Substitutions in a minibinder against Fusobacterium nucleatum 8-oxoguanine DNA glycosylase

A tryptophan on one of the target's helices stands out in this site, because both helices of the starting binder lean on it. Around it lies a hydrophobic surface edged with arginines and lysines. The target is the 8-oxoguanine DNA glycosylase/AP lyase of Fusobacterium nucleatum subsp. nucleatum, a DNA repair enzyme, and the binder has 68 residues, ending in a long acidic tail.

Target sequence: MKKNEYFNEIEKIYKEMSSHFKERLKEFKNIWENGTNKDIHLELSFCILTPQSKALNAWQAITNLKKDDLIYNGKAEELVEFLNIVRFKNNKSKYLVELREKMMKDGEIITKDFFNTLPTVAEKREWIVKNIKGMSYKEASHFLRNVGFGENIAILDRHILRNLVKLEVIDELPKTLTPKLYLEIEEKMRDYCEFVKIPMDEMDLLLWYKEAGVIFK

Starting binder: QERFFGFVQFYVDFAKILAEKNGLTLYEAMKVIYKWEQEEFDEDFEAGLGADSDDDDDEDYNPDAVLQ

Here is the predicted structure of the unmutated complex.
Amino acid sequence: MKKNEYFNEIEKIYKEMSSHFKERLKEFKNIWENGTNKDIHLELSFCILTPQSKALNAWQAITNLKKDDLIYNGKAEELVEFLNIVRFKNNKSKYLVELREKMMKDGEIITKDFFNTLPTVAEKREWIVKNIKGMSYKEASHFLRNVGFGENIAILDRHILRNLVKLEVIDELPKTLTPKLYLEIEEKMRDYCEFVKIPMDEMDLLLWYKEAGVIFK
Amino acid sequence: QERFFGFVQFYVDFAKILAEKNGLTLYEAMKVIYKWEQEEFDEDFEAGLGADSDDDDDEDYNPDAVLQ
């Protein structure tokens, strides 16, 4: 492991922006601390909508489905009418209904209470991947980070993987991202973050900010 | 009003910083980031790196309706 020229560029941005990253990560933790079962359910439902879809579109769709409580009581046929702004609306509408059914107890959404019964972040993530259609490791990690459980997990989307290549953490972009390979790359990223003394959850925000900033130049 | 979408708050906060640094309005900066997201998602779909591997048809998909 080494600090190459690309890292030197990243480190300058980290020094400038680290307080913003820390503040944002604290706000993710506040979502869990202060969130109700329904609030956490909306965060999870948002992540079902994000695969191959823009974050603002997924957010707008959830906001529209929250009106008149469609997300809590609507049929898949009713939900789908609000999903034209995301990819794969026909399956995603069914996935939202199936999620709601798993998280309903005695007519009440219990999503936060349910995840509190799983003692570790790893157990929460494995449960999501196994039981929630439309969510793999990337989406499960995204949800967990968004509600403040992201300290030791990676969200291995395309820009993160591309940056791991540029940082020489991995040699090349994988053709496929199997569960085994996801966990292997995650461990390499975790070791690298420890080596450079930038926490994994801050590195995630840093690389997002770096990539977003490049497109303006 | 809506505090439960932490990633959206992150997105907007950093878009504001990038807008200021680049002499753009927030709206202009968000449009640029929005287009970048489309490129990232198209690459993931073609490379097979996304979570969702179903074969759903997208006959009425209109991603730009949000910003129109």
């Amino acid at each position: 492991m080494k600090k190459n020229e690309y890292f030197n560029e990243i480190e300058k941005i980290y020094k400038e922006m680290s307080s913003h990253f820390k503040e944002r990560l604290k706000e993710f933790k506040n979502i869990w601390e202060n969130g109700t079962n329904k609030d956490i359910h909306l965060e999870l439902s948002f992540c079902i909508l994000t695969p191959q879809s823009k974050a603002l579109n997924a957010w707008q769709a959830i906001t529209n489905l929250k009106k008149d409580d469609l997300i809590y009581n609507g049929k898949a046929e009713e939900l789908v009418e609000f999903l034209n702004i995301v990819r794969f609306k026909n399956n995603k509408s069914k996935y939202l209904v199936e999620l709601r059914e798993k998280m309903m107890k005695d007519g009440e959404i219990i999503t936060k209470d349910f995840f509190n019964t799983l003692p570790t972040v790893a157990e929460k993530r494995e449960w999501i991947v196994k039981n929630i259609k439309g969510m793999s490791y990337k989406e499960a990690s995204h949800f967990l980070r968004n509600v403040g459980f992201g300290e030791n997990i990676a969200i291995l989307d395309r820009h993160i993987l591309r940056n791991l290549v540029k940082l020489e953490v991995i040699d090349e972009l994988p053709k496929t991202l199997t569960p085994k390979l996801y966990l292997e790359i995650e461990e390499k990223m975790r070791d690298y973050c420890e080596f450079v003394k930038i926490p994994m959850d801050e590195m995630d925000l840093l690389l997002w900010y770096k990539e977003a900033g490049v497109i303006f130049k | 009003q809506e505090r439960f979408f932490g990633f959206v708050q992150f997105y907007v906060d950093f878009a504001k910083i990038l807008a200021e640094k680049n002499g753009l309005t927030l709206y202009e900066a968000m449009k640029v980031i929005y287009k970048w997201e489309q490129e990232e998602f198209d690459e993931d779909f073609e490379a097979g790196l996304g979570a969702d591997s179903d074969d759903d048809d997208d006959e009425d998909y209109n991603p730009d309706a949000v910003l129109q």

Every structure and effect on binding described here comes from computation, not experiment. Each candidate is made from the best design so far and compared with it.

1. All told, the Phe10Met, Gln38Tyr and Glu43Trp variant is predicted to bind much like the starting design. Met10 keeps the phenylalanine's packing on target Arg24, Leu205 and Trp208 and adds Phe28. Tyr38 rests on target Lys54 without the old hydrogen bond, while Trp43 trades salt bridges to target Arg158 and Arg162 for packing on Gln52, Arg87 and Phe88. None of the three is kept.

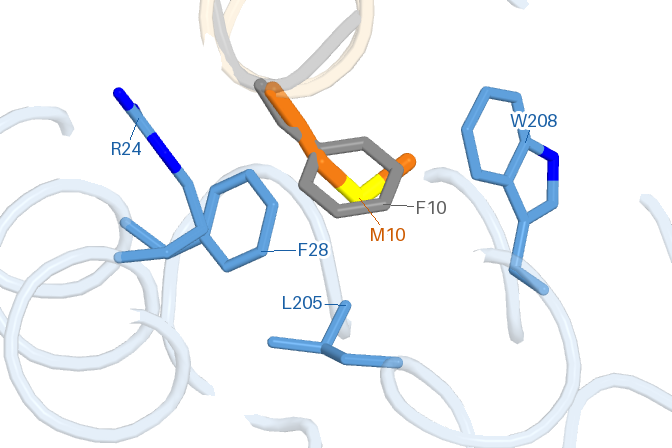
Phe10Met beside target Arg24, Phe28, Leu205 and Trp208, with the old side chain gray, the new one orange and target residues blue. Throughout, dashed lines are the polar contacts of just the one model drawn; some don't hold up in repeat predictions, and the text doesn't count them.

2. Gln9Tyr with Ala51Leu reads as a neutral change in predicted binding. Binder position 9 gives up its hydrogen bond to target Arg24 to lie against Glu27 and Ile31, and position 51 moves from target Glu139 to Phe88 and Lys92. The pose shifts and binder Phe10 and Phe14 lose some packing, perhaps offsetting the new contacts. The starting design stays.

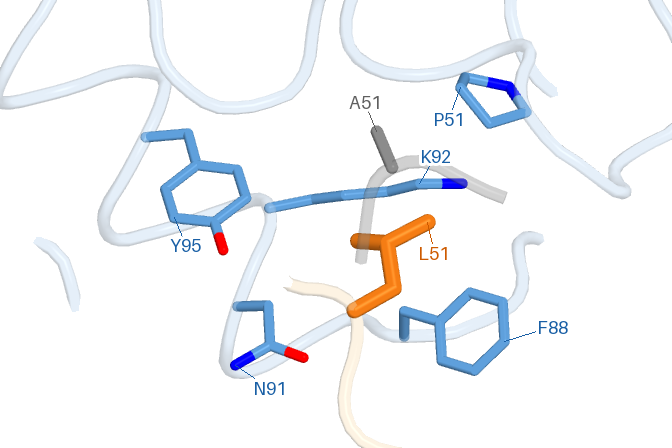
Ala51Leu near target Phe88, Asn91 and Lys92, with the old binder laid onto the new pose.

3. Predicted binding by the Phe4Val and Tyr34Asn variant resembles that of the best design so far. Val4 meets target Ile31, Asp39 and Glu43 in place of Leu42. The shorter Asn34 still touches target Lys54 but loses the tyrosine's packing and hydrogen bond with Asn57. Neither is carried forward.

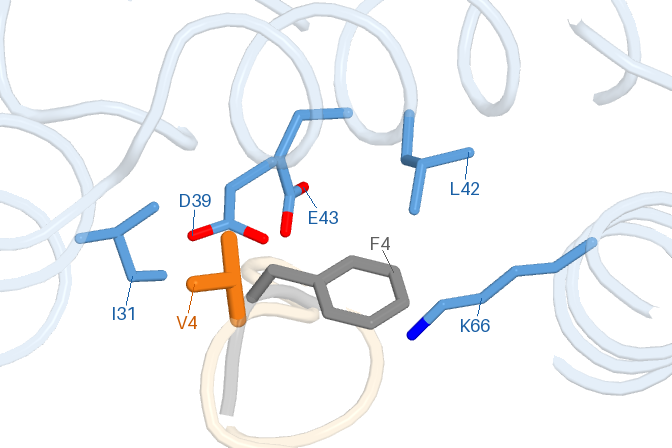
Phe4Val among target Ile31, Asp39, Leu42 and Glu43.

4. In terms of modelled binding, Asp57Asn is probably a step backward. The backbone hydrogen bond to target Asn90 fades to a glancing contact, and neighbouring binder Asp56 lets go of target Phe88 and Lys89. Removing a charge may loosen the tail along this basic target loop, although Asp57 has no salt bridge of its own here. The aspartate stays.

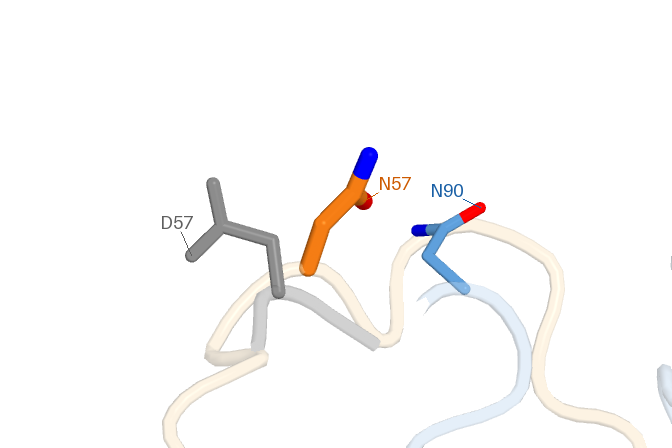
Asp57Asn next to target Asn90.

5. Taken together, Gly6Tyr and Met30Tyr are predicted to weaken binding greatly. Beforehand, Gly6 only grazes target Arg24, Phe28, Ile31 and Glu43, and Met30 lies on target Leu56. Afterward, the binder cannot be placed reliably. A ring may simply not fit where the glycine sits in the first helix, but either substitution could be responsible, and both are dropped.

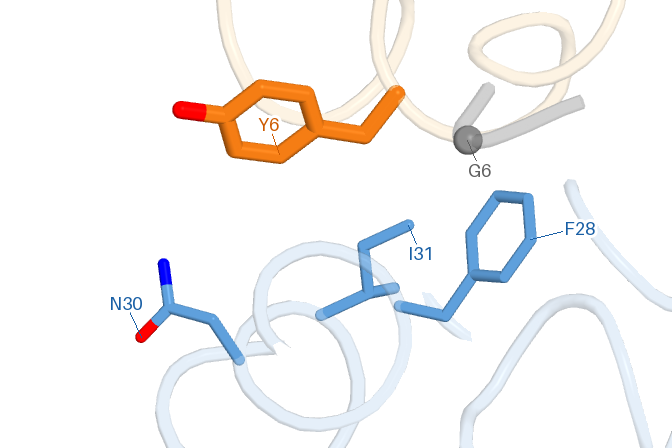
Gly6Tyr with target Phe28, Asn30 and Ile31.

6. Asp44Glu registers as a better binder in the prediction and is carried forward. Both acids, near the end of the second helix, form a salt bridge with target Lys138 and lie against Arg158. The extra methylene may let the carboxylate reach the lysine with less strain, though the unchanged partners do not themselves explain the gain.

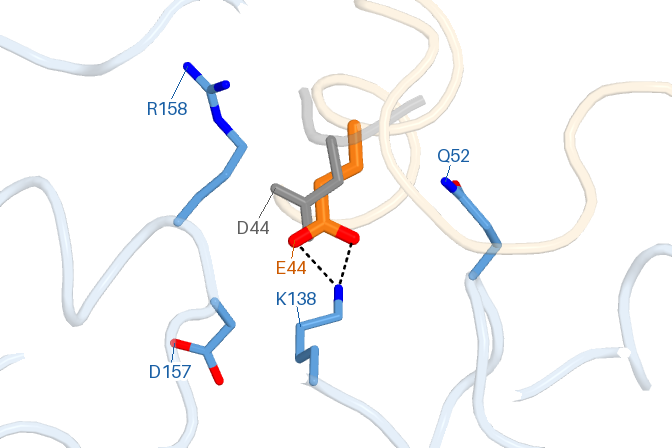
Asp44Glu with target Gln52, Lys138, Asp157 and Arg158.

7. Computed binding by the Met30Ser variant trails far behind that of the best design so far. Serine loses the methionine's contact with target Leu56, the pose shifts, and binder Phe5 comes away from target Phe46, Trp59 and Ile62. Candidate 1 loses that Leu56 contact at no net cost, so the methionine may matter more for supporting the arrangement of the binder's helices. Met30 is retained.

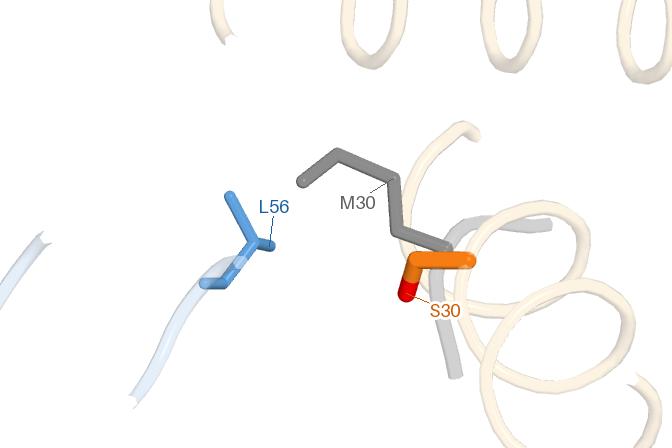
Met30Ser beside target Leu56.

8. For predicted binding, Pro63Gln is a slight improvement, and it is kept. This tail position hydrogen-bonds to target Lys54 and Asn57 through its backbone with either side chain. Binder Phe41 gains a backbone hydrogen bond to target Gln52, but nothing local accounts for the difference.

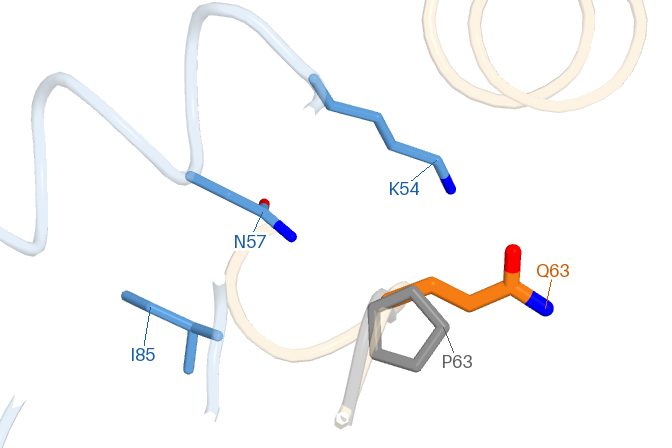
Pro63Gln with target Lys54, Asn57 and Ile85.

9. Overall, the Val32Gln and Asp58Trp variant is expected to bind slightly more strongly. Gln32 keeps target Phe216 but loses Ile215. Trp58 finds no stable partner, giving up the aspartate's salt bridge to target Arg87 and hydrogen bond to the Phe88 backbone. However, binder Asp57 now pairs with that arginine, which suggests that one tail aspartate can stand in for another. Both substitutions go forward, their separate effects unknown.

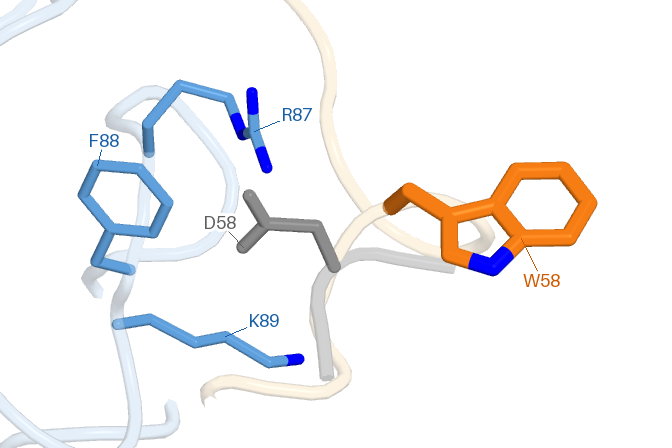
Asp58Trp near target Arg87, Phe88 and Lys89.

10. Phe41His goes down as a neutral change in computed binding. Histidine preserves the packing on target Gln52 and Ser53, and exchanges contact with Lys54 for a hydrogen bond to the Ser53 backbone. This polar target loop seems to accept either ring, and the binder keeps Phe41.

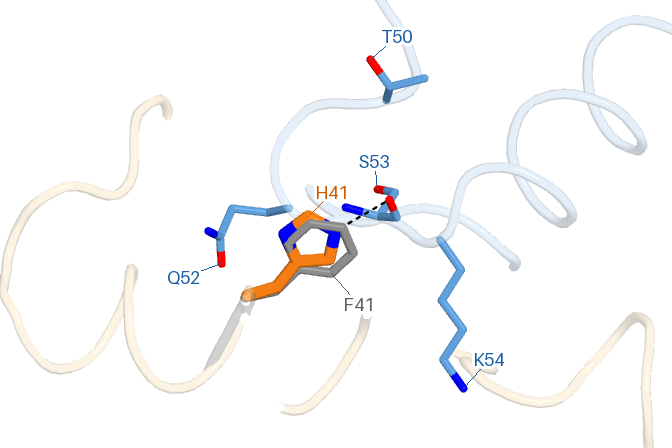
Phe41His against target Gln52, Ser53 and Lys54.

11. With Phe7Ile, Tyr34Ser and Trp58Asp, predicted binding falls slightly short of the best design so far. Ile7 holds target Phe46 but swaps Ala55 and Trp208 for Phe28 and Asn146. Ser34 retains target Lys54 while losing Leu56 and Asn57, and Asp58 recovers its bonds to target Arg87 and Phe88. Lost aromatic packing might outweigh the restored salt bridge, but no substitution is isolated, and none is kept.

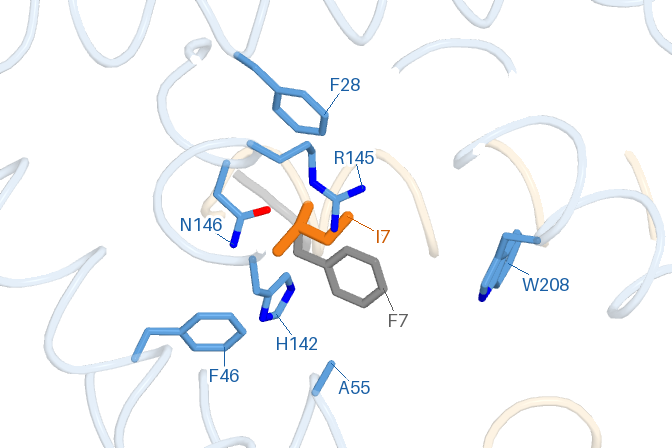
Phe7Ile among target Phe28, Phe46, Ala55, Asn146 and Trp208.

12. In terms of predicted binding, Glu40Tyr, Asp55Val and Asp57Gly together are a step backward. Tyr40 replaces a salt bridge to target Arg162 with packing on Asp157, Arg158 and His159 and a hydrogen bond to the Arg158 backbone. Val55 loses the hydrogen bonds to target Asn90 and Asn91, and Gly57 the salt bridge to target Arg87. Taking three carboxylates away from a basic surface is a plausible cause, and all three acids stay.

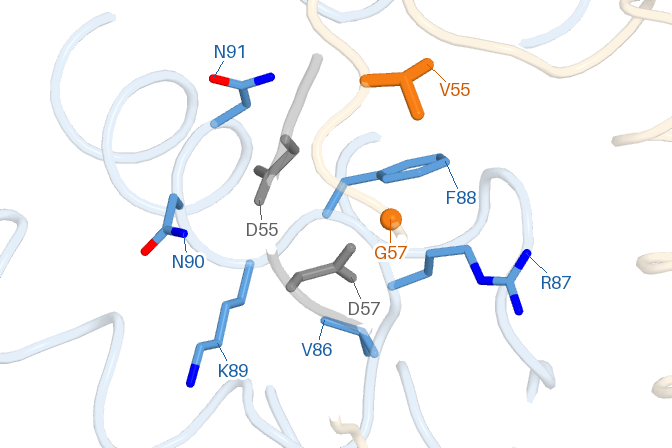
Asp55Val and Asp57Gly along the target stretch from Val86 to Asn91.

13. On balance, the Glu2Asp and Tyr34Asp variant is modelled to bind no differently. Asp2 forms a salt bridge with target Lys66, whereas the glutamate has no settled partner. Asp34 loses target Leu56 and Asn57 but pairs with Lys54, so charge may be compensating for lost packing. The pair is set aside.

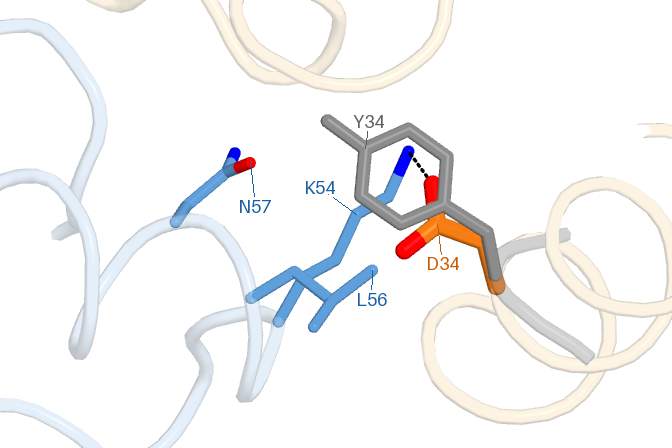
Tyr34Asp with target Lys54, Leu56 and Asn57.

14. Phe4Met, Phe7Ile and Phe14Met read as a better binder in the prediction, and all three are adopted. Met4 keeps target Trp59 and releases Leu42. Ile7 leaves target Ala55 and Trp208 to sit among Phe28, Phe46, Arg145 and Asn146. Met14 stays on target Tyr209 and moves from His20 and Phe21 to Met17 and Trp208. Flexible methionines may follow this surface better than rigid rings, but the gain belongs to the set, and Ile7 also appears in the slightly poorer candidate 11.

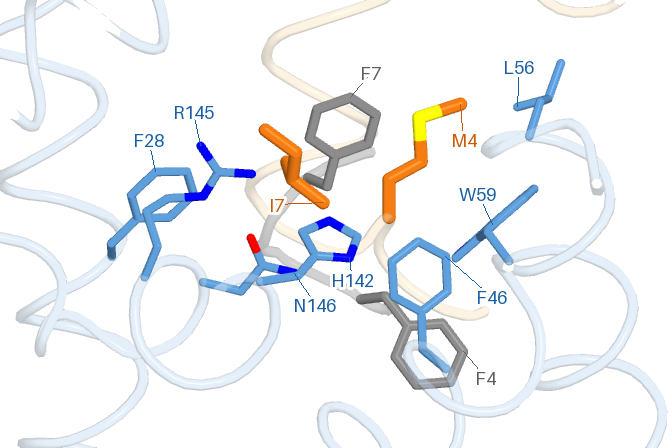
Phe7Ile and Phe4Met with target Phe28, Phe46, Trp59, Arg145 and Asn146.

15. Expected binding by the Tyr34Gln and Trp36Asn variant is close to that of the best design so far. Gln34 keeps only packing on target Lys54. Asn36 touches only target Ile215, whereas the tryptophan also covers His159, Trp208, Glu211 and Ala212. The contacts do not explain why shedding so much surface costs so little. Neither substitution is kept.

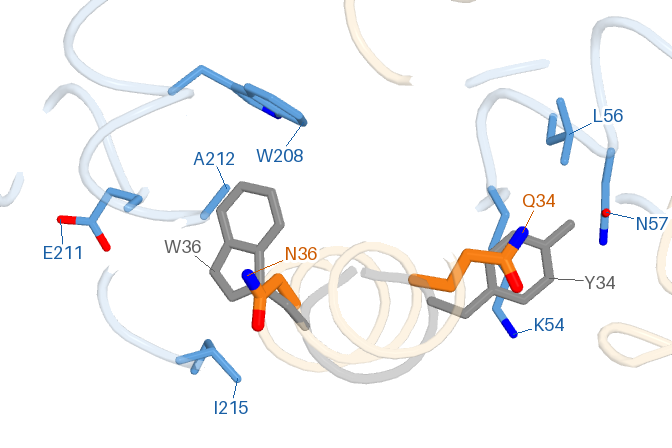
Trp36Asn and Tyr34Gln with target Lys54, Asn57, Trp208 and Ile215.

16. For modelled binding, the combination of Phe10Asp, Phe41His and Asp57Tyr is a large step backward, leaving no trustworthy pose. Phe10 normally lies on target Phe21, Arg24 and Leu205, a largely nonpolar patch where burying a carboxylate should be costly. Tyr57 removes the charge that pairs with target Arg87. Since His41 alone is tolerated in candidate 10, the other two are the likelier causes. All are discarded.

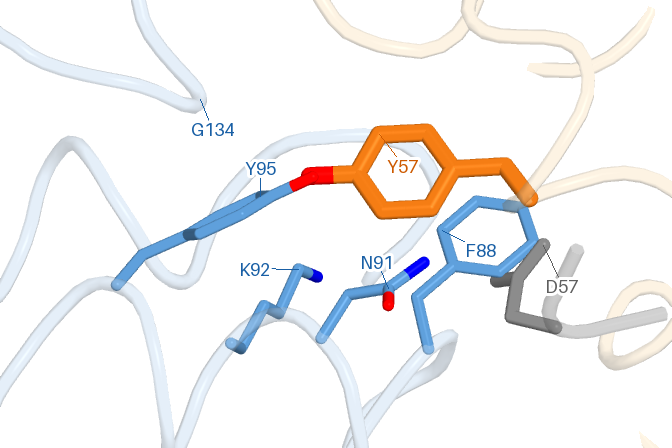
Asp57Tyr near target Phe88, Asn91, Lys92 and Tyr95, with the old binder laid onto the new pose.

17. All told, the Phe41Met and Tyr61Gln variant is predicted to bind about as well as the best design so far. Met41 reproduces the ring's contacts with target Gln52, Ser53 and Lys54, so aromaticity seems unnecessary there. In the tail, Gln61 loses the tyrosine's hold on target Ile85, Val86 and Arg87. Neither goes forward.

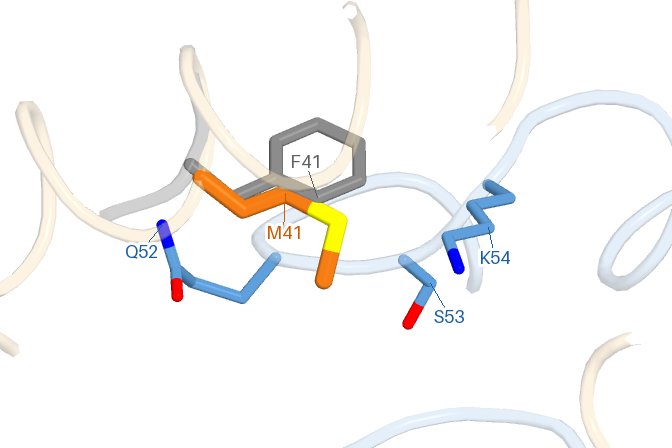
Phe41Met against target Gln52, Ser53 and Lys54.

18. Ile7Trp with Gln9Tyr comes out as a better binder by computation, and both are kept. Trp7 holds target Phe46 and Arg145, gives up Phe28 and Asn146, and reaches Trp208. Tyr9 only brushes target Arg24, against which the glutamine packs. An indole spanning two target aromatics is the more appealing explanation, although Trp7 is never tried alone.

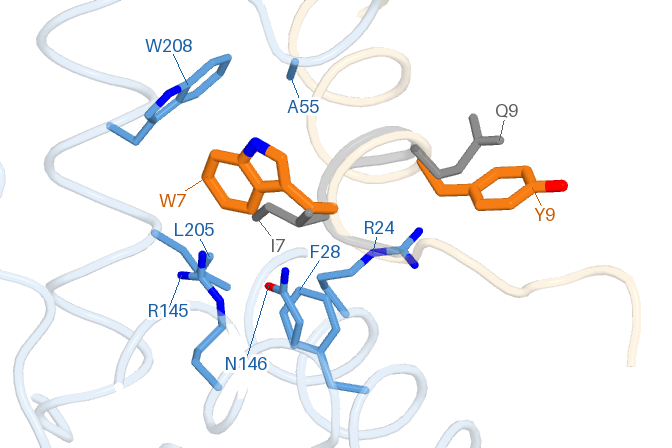
Ile7Trp and Gln9Tyr with target Arg24, Phe28, Arg145 and Trp208.

19. Predicted binding by the Tyr61Glu variant resembles that of the best design so far. Glutamate loses the packing on target Ile85, Val86 and Arg87 and makes no lasting contact instead. As in candidate 17, this ring appears to contribute little, and the extra acid brings no net benefit. The binder keeps Tyr61.

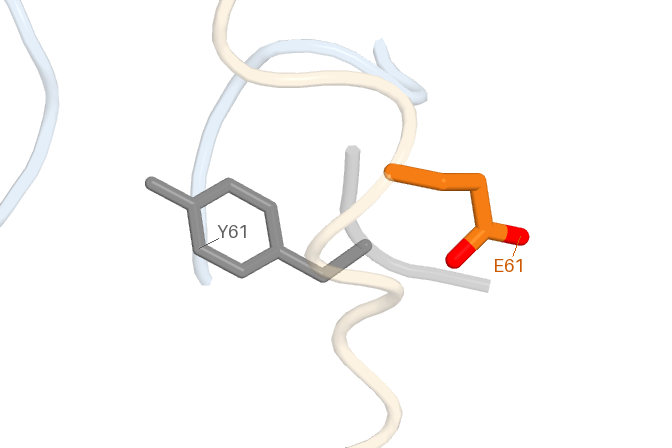
Tyr61Glu, with the old binder laid onto the new pose and no target residue close enough to draw.

The best design overall is candidate 18, predicted to bind far better than the start. It carries Phe4Met, Phe7Trp, Gln9Tyr, Phe14Met, Val32Gln, Asp44Glu, Asp58Trp and Pro63Gln, and its interface is modelled with confidence.

Final sequence: QERMFGWVYFYVDMAKILAEKNGLTLYEAMKQIYKWEQEEFDEEFEAGLGADSDDDDWEDYNQDAVLQ

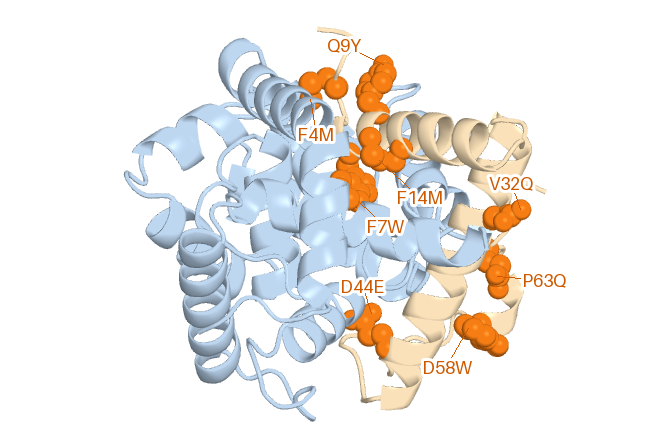
The whole final complex, with the target pale blue, the binder pale orange and side chains that differ from the start as orange spheres.

The predictions favor a hydrophobic face on and just before the binder's first helix. Binder Phe5 lies on target Phe46, Trp59 and Ile62, while binder Trp7, Phe10, Tyr11 and Met14 gather around target Trp208. Binder Leu18 and Ile33, never varied, extend that face to target Phe216. Position 7 does best with tryptophan, tried alongside Tyr9, and position 10 appears to accept phenylalanine or methionine.

Around this core, the predictions favor acids that reach specific partners: binder Glu44 for target Lys138, binder Glu40 for target Arg162, and tail aspartates for the target stretch from Arg87 to Asn91. Binder positions 34, 36, 41 and 61 are more forgiving than their contacts suggest. The clearest thing to avoid is shrinking binder Met30 to serine. On evidence mostly from combined substitutions, the predictions also disfavor tyrosines at positions 6 and 30 together, an acid at position 10, and removing engaged carboxylates when no neighbour can take their place.